# Reading a minibinder interface on HigA, swap by swap

The target was the bacterial addiction module antidote protein HigA.

Target sequence: MQMMAVHPGRILKRELTARSLSANQLALSLRLPSGRITDILNEKRGISPDTALRLARYFGNTARFWLDLQTAYELALAERENGARIAEEVKPSEAA

Starting minibinder sequence: MTLEEKIELAEKMARAELEEVTGGKPSEEEKKQLESDLAAFRKMVLNNKKRFEDYSATELALFFEALTGLN

Here is the predicted structure of the unmutated complex.
Amino acid sequence: MQMMAVHPGRILKRELTARSLSANQLALSLRLPSGRITDILNEKRGISPDTALRLARYFGNTARFWLDLQTAYELALAERENGARIAEEVKPSEAA
Amino acid sequence: MTLEEKIELAEKMARAELEEVTGGKPSEEEKKQLESDLAAFRKMVLNNKKRFEDYSATELALFFEALTGLN
Repeated sequence: MQMMAVHPGRILKRELTARSLSANQLALSLRLPSGRITDILNEKRGISPDTALRLARYFGNTARFWLDLQTAYELALAERENGARIAEEVKPSEAA
Repeated sequence: MTLEEKIELAEKMARAELEEVTGGKPSEEEKKQLESDLAAFRKMVLNNKKRFEDYSATELALFFEALTGLN
């Protein structure tokens, strides 16, 4: 499976659009600064565990889902930016 | 709903999404790529059941879309 570097803010944007919610309305409901929400939606800021917990409570899903999105993004980005260098620098263990 | 039933529903959602984003005319290559990605996704989820057992089918579909860029 080929992994893309899709920021979780893109998924959050889809959720807001589907629910006709603004960033300011979400921020108010989450008790977070509106700038933090807009930074996530503009892919300038990741989803922290605190934000994931607030999102999960608001949307009725799990914090694990939001953190998995963040982790997948970070891994895909790191592989794209550093993968060839890491493969060159680090050899698999022979102890298997 | 079992995790396998949620995976099946998420797979149907992903196929519907491919139809939507291609205007009802996905190429044979796009369909083949989707099925390859779905097979790998199913294997990953089933190998990590404790991690994914609390996901809804919709969350599985959204996670798949984020991993593969389907939207």

All structures and binding outcomes described here were computed, and none was measured.

## Around the target's F65, D68 and I11

The first trial swapped Y to H at position 55, in a binder loop, and was expected to reduce affinity sharply. The tyrosine had rested against the target's F65 and D68 and formed a hydrogen bond with D68. With histidine, the binder could not be placed reliably on the target, so there were no new contacts to read. The smaller ring probably could not supply both the packing and the reach of the tyrosine hydroxyl. The starting design remained the parent sequence, the best so far and the basis for the next swap.

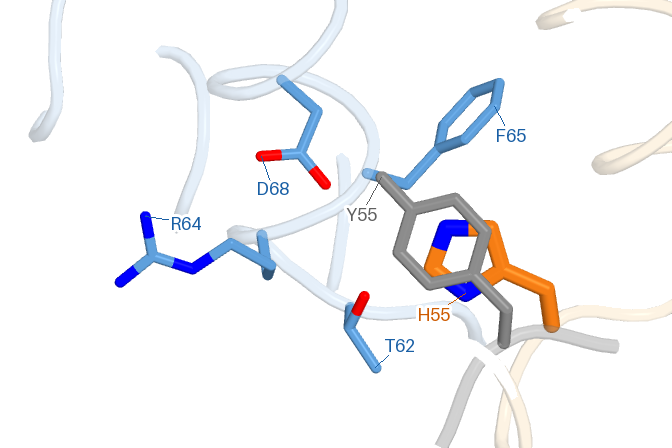
Y to H at binder position 55, with the old side chain in gray, the new one in orange, and target residues T62, R64, F65 and D68 in blue. Dashes in these pictures mark polar contacts in a single prediction; the text follows the consensus of the predictions, so the two can differ.

The second trial combined L to E at position 62 with A to I at position 66, both in binder helix 4. The pair was expected to reduce affinity. The leucine had lain against the target's F65, whereas the glutamate sat near the target's E15, another negative charge. The isoleucine kept alanine's contact with target I11 and also reached V6 and L69. Charge repulsion or crowding could have caused the loss, but the trial did not separate them.

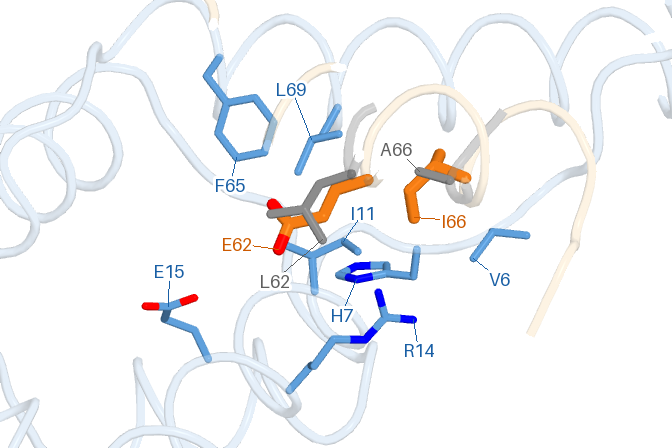
L to E at position 62 and A to I at position 66, among target residues including V6, I11, E15, F65 and L69.

In the third trial, F to L at position 41 in helix 2 came with F to Y at position 63 in helix 4, and expected affinity fell. Binder F41 had only grazed the target's M1, while the leucine settled against M3. At position 63, tyrosine kept the contact with target D68 but lost L69, perhaps because its hydroxyl suited that partly nonpolar spot poorly. The backbone hydrogen bond to target M4 also moved from binder L67 to G69, suggesting a wider rearrangement that could not be assigned to either swap.

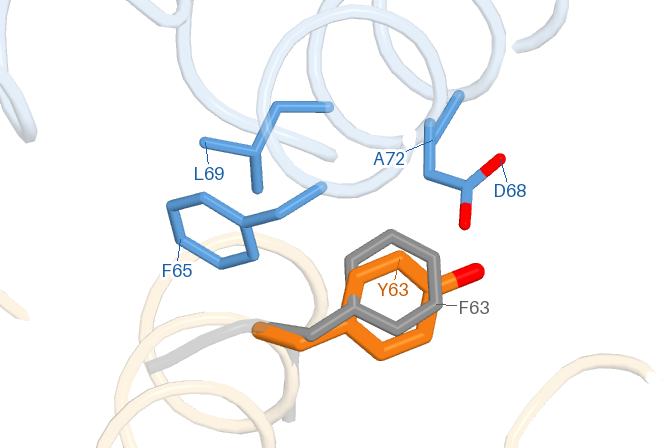
F to Y at position 63, beside target residues F65, D68, L69 and A72.

The fourth trial paired D to N at position 37, in helix 2, with Y to I at position 55. A large reduction in affinity was expected. Binder D37 had touched the target's M1, but the variant had no dependable bound arrangement to compare. Isoleucine lacks both the ring and the hydroxyl that binder Y55 had used, so the resemblance to the first trial made position 55 the likelier cause.

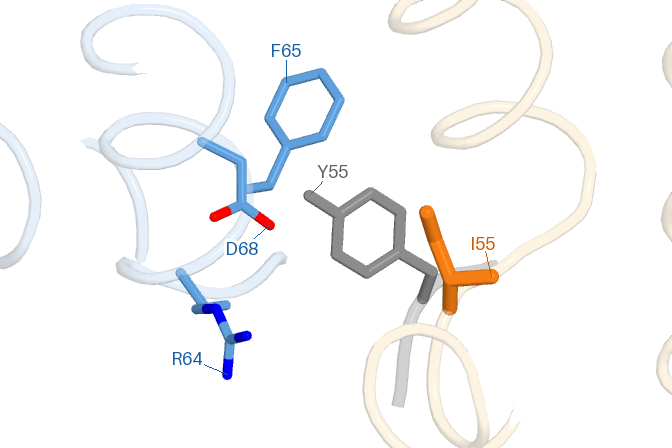
Y to I at position 55, with target residues R64, F65 and D68.

Swapping R to K at position 51, in helix 3, left expected affinity about the same in the fifth trial. Lysine preserved the arginine's salt bridge to the target's D68, although it also came near the positively charged target R64. Either basic side chain seemed able to serve here, and the parent sequence kept its arginine.

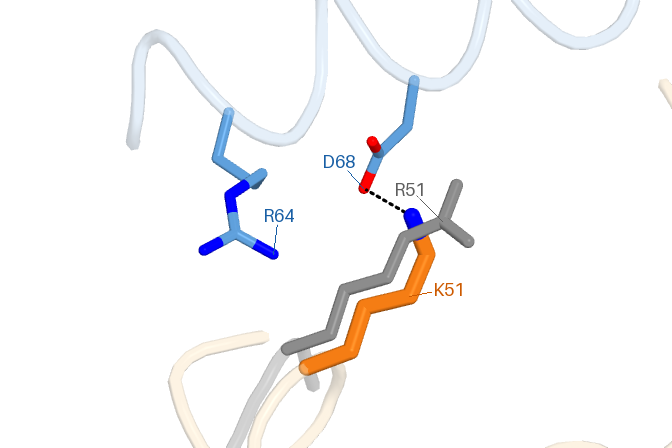
R to K at position 51, next to target residues R64 and D68.

## The target's V6 and the binder's outlying surface

The sixth trial, G to N at position 69 in the loop after helix 4, was expected to reduce affinity. Glycine had made only glancing contact with the target's M4 and V6, and asparagine lay more fully against V6. The contacts alone did not explain the loss. Glycine can adopt backbone angles that are costly for most residues, and this loop may have depended on that freedom.

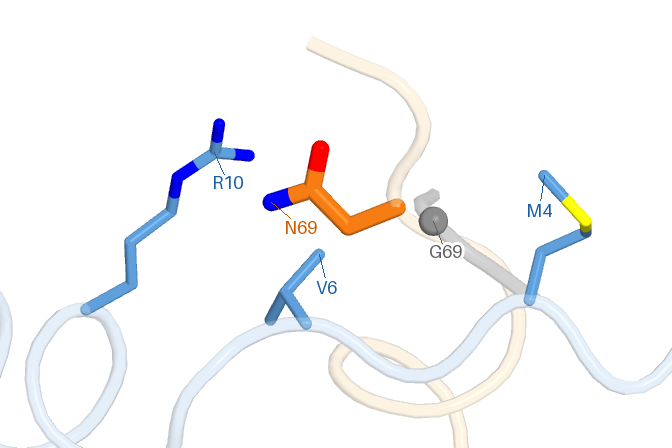
G to N at position 69, near target residues M4, V6 and R10.

For the seventh trial, the swap was A to W at position 66, and the expectation was reduced affinity. Alanine had nestled against the target's I11, while tryptophan spread across V6, R10 and I11. Like isoleucine in the second trial, it touched more of the target without an overall benefit. A small side chain here plausibly let helix 4 lie close to the target.

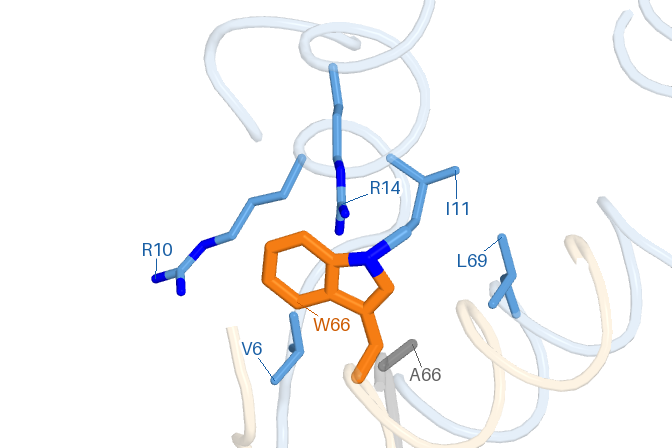
A to W at position 66, with target residues V6, R10, I11, R14 and L69.

The eighth trial joined P to A at position 26, in a loop, to E to D at position 28, in helix 2. Affinity was expected to stay essentially unchanged. Neither position made lasting contact with the target before or after, which fitted the outcome. The starting design was still the parent sequence.

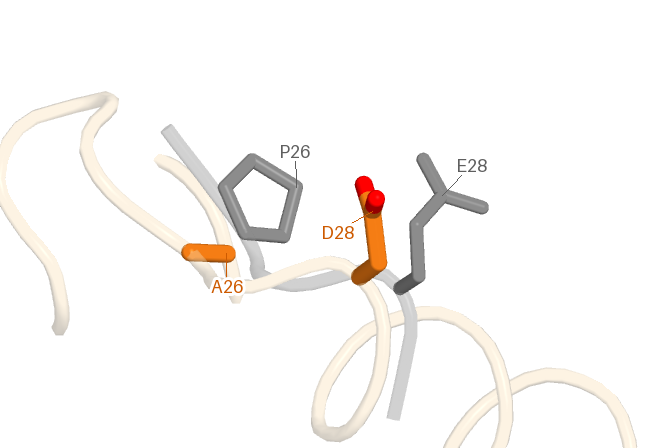
P to A at position 26 and E to D at position 28, with no target residue close enough to draw.

## Contacts with the target's N61, M1 and R14

The ninth trial combined D to N at position 37 with E to S at position 59, in helix 4. Together they were expected to enhance affinity. The asparagine only brushed the target's M1, where aspartate had made fuller contact. Serine stayed against the target's F65 but gave up glutamate's packing and hydrogen bond with N61. A charged group pays to shed water at an interface, and that bond may not have covered the cost. Neither swap could be credited alone here, and both entered the parent sequence.

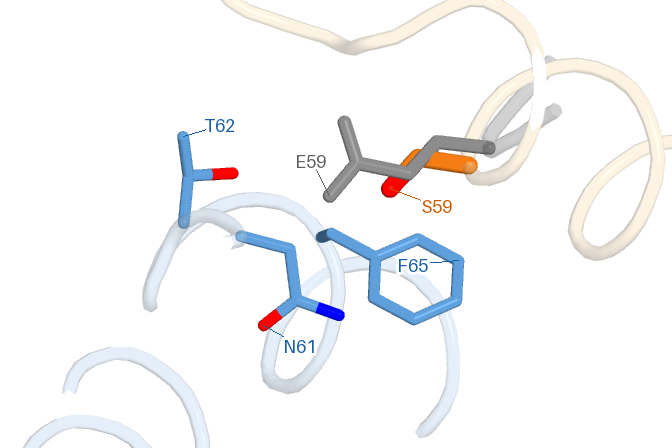
E to S at position 59, facing target residues N61, T62 and F65.

In the tenth trial, N to L at position 37 and T to M at position 68, at the end of helix 4, were together expected to reduce affinity. Leucine lost even the light contact with the target's M1, while methionine lay against M1 as threonine had. The added hydrophobic surface apparently found no new partner, though either swap might have caused the decline.

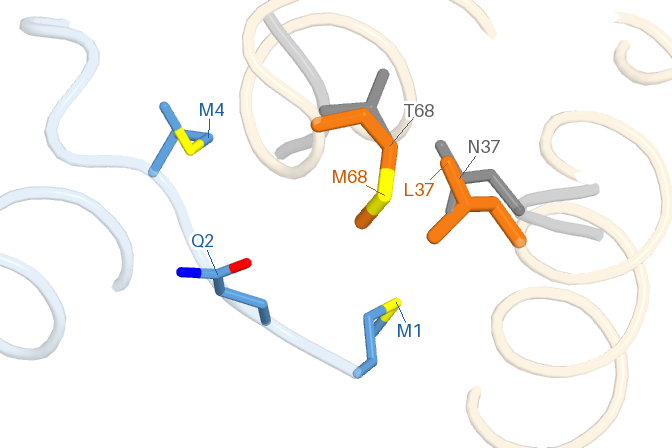
N to L at position 37 and T to M at position 68, around target residues M1, Q2 and M4.

The eleventh trial swapped E to I at position 65, in helix 4, and enhanced affinity was expected. Glutamate had formed a salt bridge with the target's R14, which isoleucine scarcely reached. Meanwhile, binder L62 gained contact with R14, and binder L67 lost its contact with target M3. Exposed salt bridges often contribute little because water competes for both charges, so leucine packing against the arginine may have been the better arrangement. The isoleucine was carried forward.

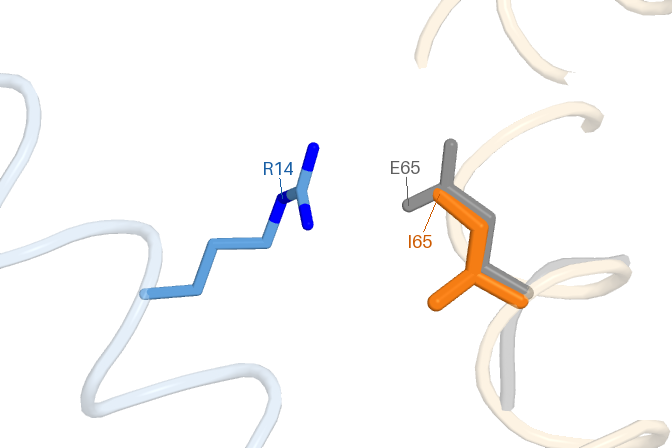
E to I at position 65, beside target residue R14.

The twelfth trial brought A to N at position 40, in helix 2, together with S to E at position 59. Expected affinity dropped steeply. Asparagine kept alanine's contact with the target's M1. Glutamate touched target N61 as well as F65 but formed no hydrogen bond, and binder L62 came away from target I11. The result fitted the idea that glutamate was costly here, although the polar swap at position 40 could have contributed.

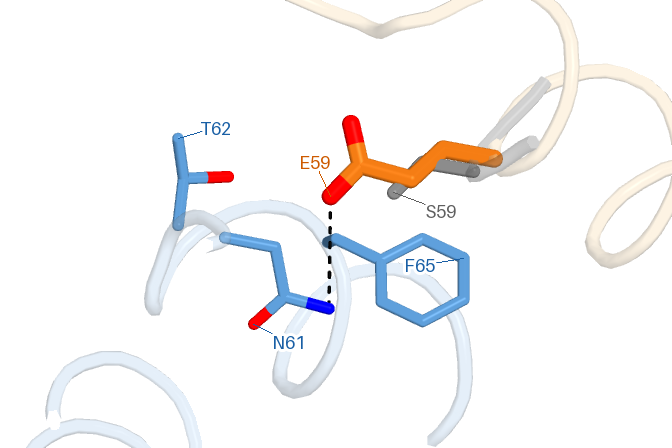
S to E at position 59, with target residues N61, T62 and F65.

With A to K at position 39, the thirteenth trial produced no appreciable change in expected affinity. Neither side chain at this helix 2 position engaged the target consistently, so the new charge presumably had little to act on. The parent sequence retained alanine.

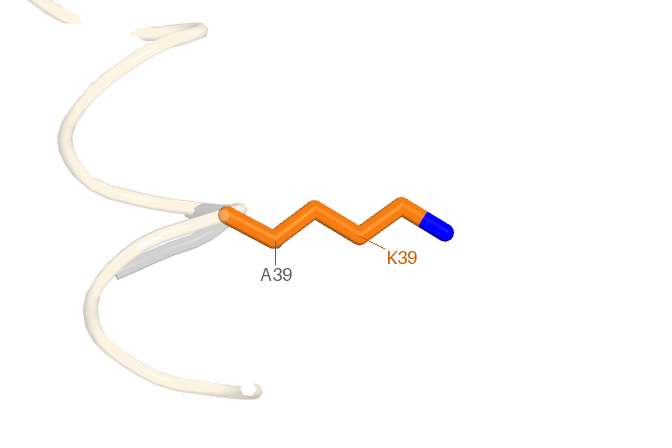
A to K at position 39, with no target residue near enough to appear.

The fourteenth trial, T to W at position 68, was expected to reduce affinity greatly. Both residues lay against the target's M1, so the contacts offered no clear explanation. The bulky ring may have been hard to accommodate beside the target's N-terminal segment. That reading also fitted the tenth trial, which had included a longer side chain at this position.

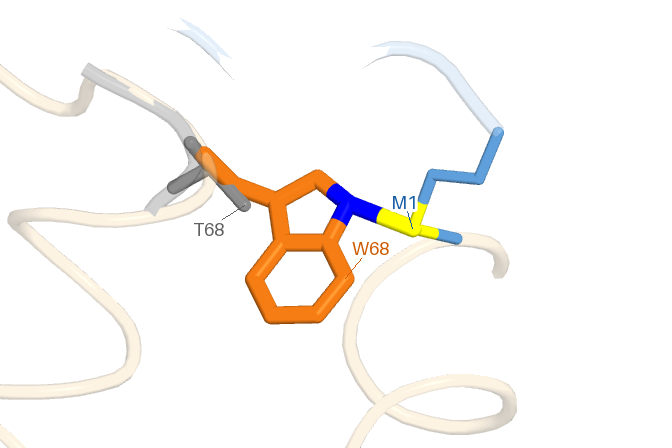
T to W at position 68, next to target residue M1.

## The target helix bearing R14 and E15

The fifteenth trial swapped I to W at position 65 and was expected to reduce affinity. Where isoleucine had just skimmed the target's R14, tryptophan leaned on both I11 and R14. However, binder L62 lost the R14 contact it had gained in the eleventh trial. Of the residues tried at position 65, isoleucine may have left this neighbouring leucine best placed.

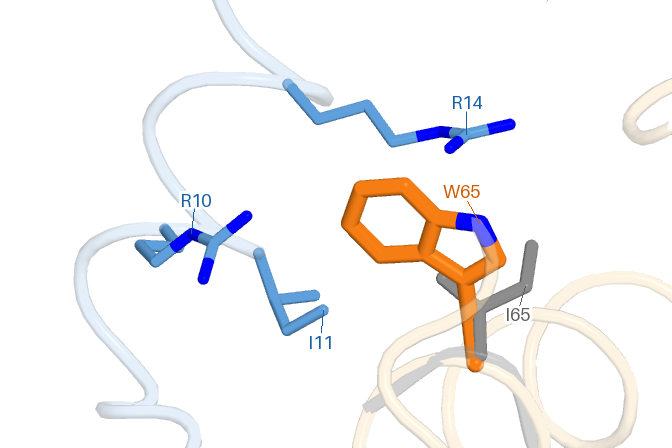
I to W at position 65, among target residues R10, I11 and R14.

In the sixteenth trial, T to R at position 58, in helix 4, was expected to enhance affinity. Threonine had made no persistent contact, but the longer arginine reached the target's E15 and formed a salt bridge. Binder L67 also regained its contact with target M3. The arginine lay near the target's positive R14 and R19, so the gains apparently outweighed that repulsion. This swap joined the parent sequence.

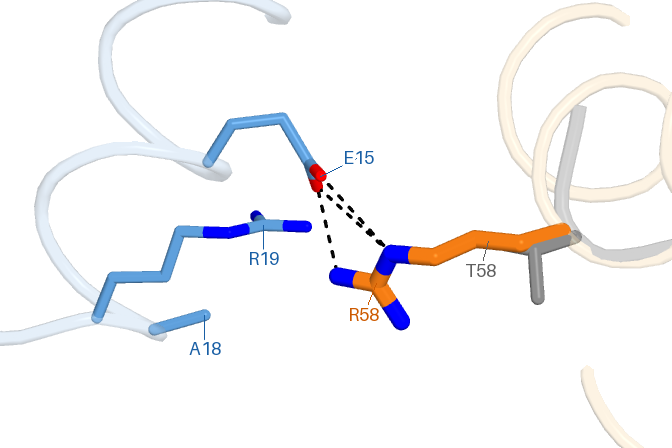
T to R at position 58, with target residues E15, A18 and R19.

## The target loops at M4 and N61

The seventeenth trial made the swap G to F at position 69, for which a severe loss of affinity was expected. Phenylalanine found no stable contact in place of glycine's light touch on the target's M4 and V6. Binder L70 picked up contacts with target V6 and R10, but binder L67 lost its backbone hydrogen bond to target M4, and binder T68 left target M1. Together with the sixth trial, this suggested that glycine helped the end of the binder sit against the target's N-terminal segment.

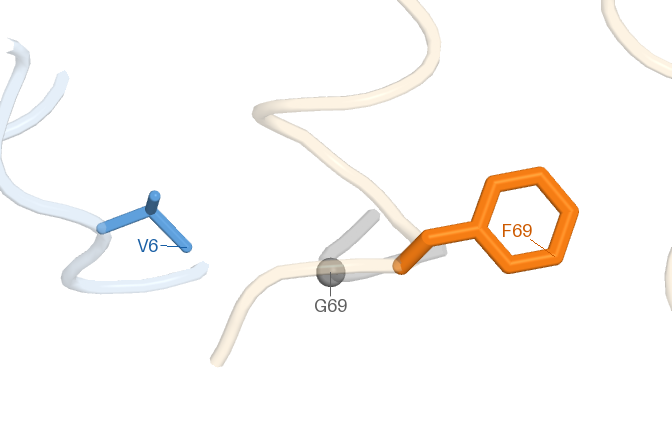
G to F at position 69, near target residue V6.

The eighteenth trial tested S to E at position 59 alone, and it was expected to reduce affinity substantially. Glutamate kept serine's contact with the target's F65 and restored the packing and hydrogen bond with N61. Because nothing else was swapped, this isolated a predicted preference for serine in this parent sequence. Glutamate had now fared poorly with and without the hydrogen bond, pointing to its size or charge as the probable burden.

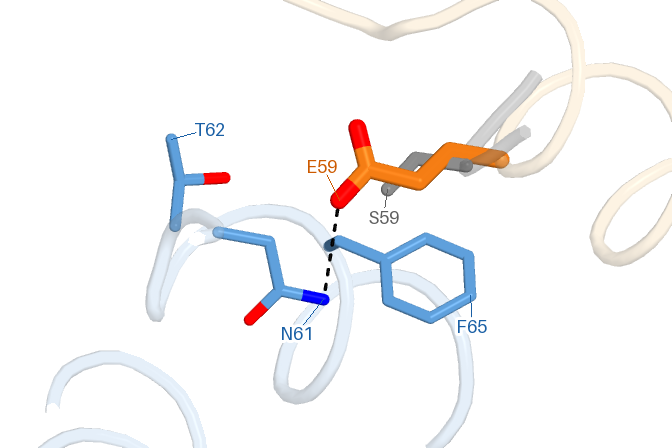
S to E at position 59, alongside target residues N61, T62 and F65.

## The whole interface

The best design overall carried D to N at position 37, T to R at position 58, E to S at position 59 and E to I at position 65. Together, these swaps were expected to enhance affinity greatly over the starting design, and the interface was predicted with confidence.

Final minibinder sequence: MTLEEKIELAEKMARAELEEVTGGKPSEEEKKQLESNLAAFRKMVLNNKKRFEDYSARSLALFFIALTGLN

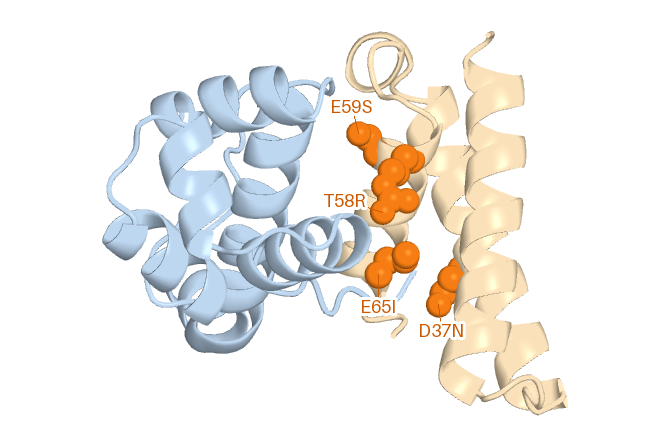
The whole final complex, with the target in pale blue, the binder in pale orange, and side chains that differ from the start as orange spheres.

The predictions favored a binder that covered the target's F65, D68 and L69, using tyrosine at position 55, phenylalanine at 63 and a positive side chain at 51. Along the target's I11, R14 and E15, they favored leucine at binder position 62, isoleucine over glutamate or tryptophan at 65, and arginine at 58. In the final complex, binder E17 supplied a salt bridge to target R14. The backbone of binder A66 and L67 formed hydrogen bonds with the target's M4 to V6 stretch, while binder A40, F41 and T68 gathered around target M1.

The predictions also favored keeping several binder residues small: serine at 59, alanine at 66, threonine at 68 and glycine at 69. They argued against replacing binder Y55, placing glutamate at 59 and possibly 62, or adding bulk near the end of helix 4, even when the larger side chain touched more of the target.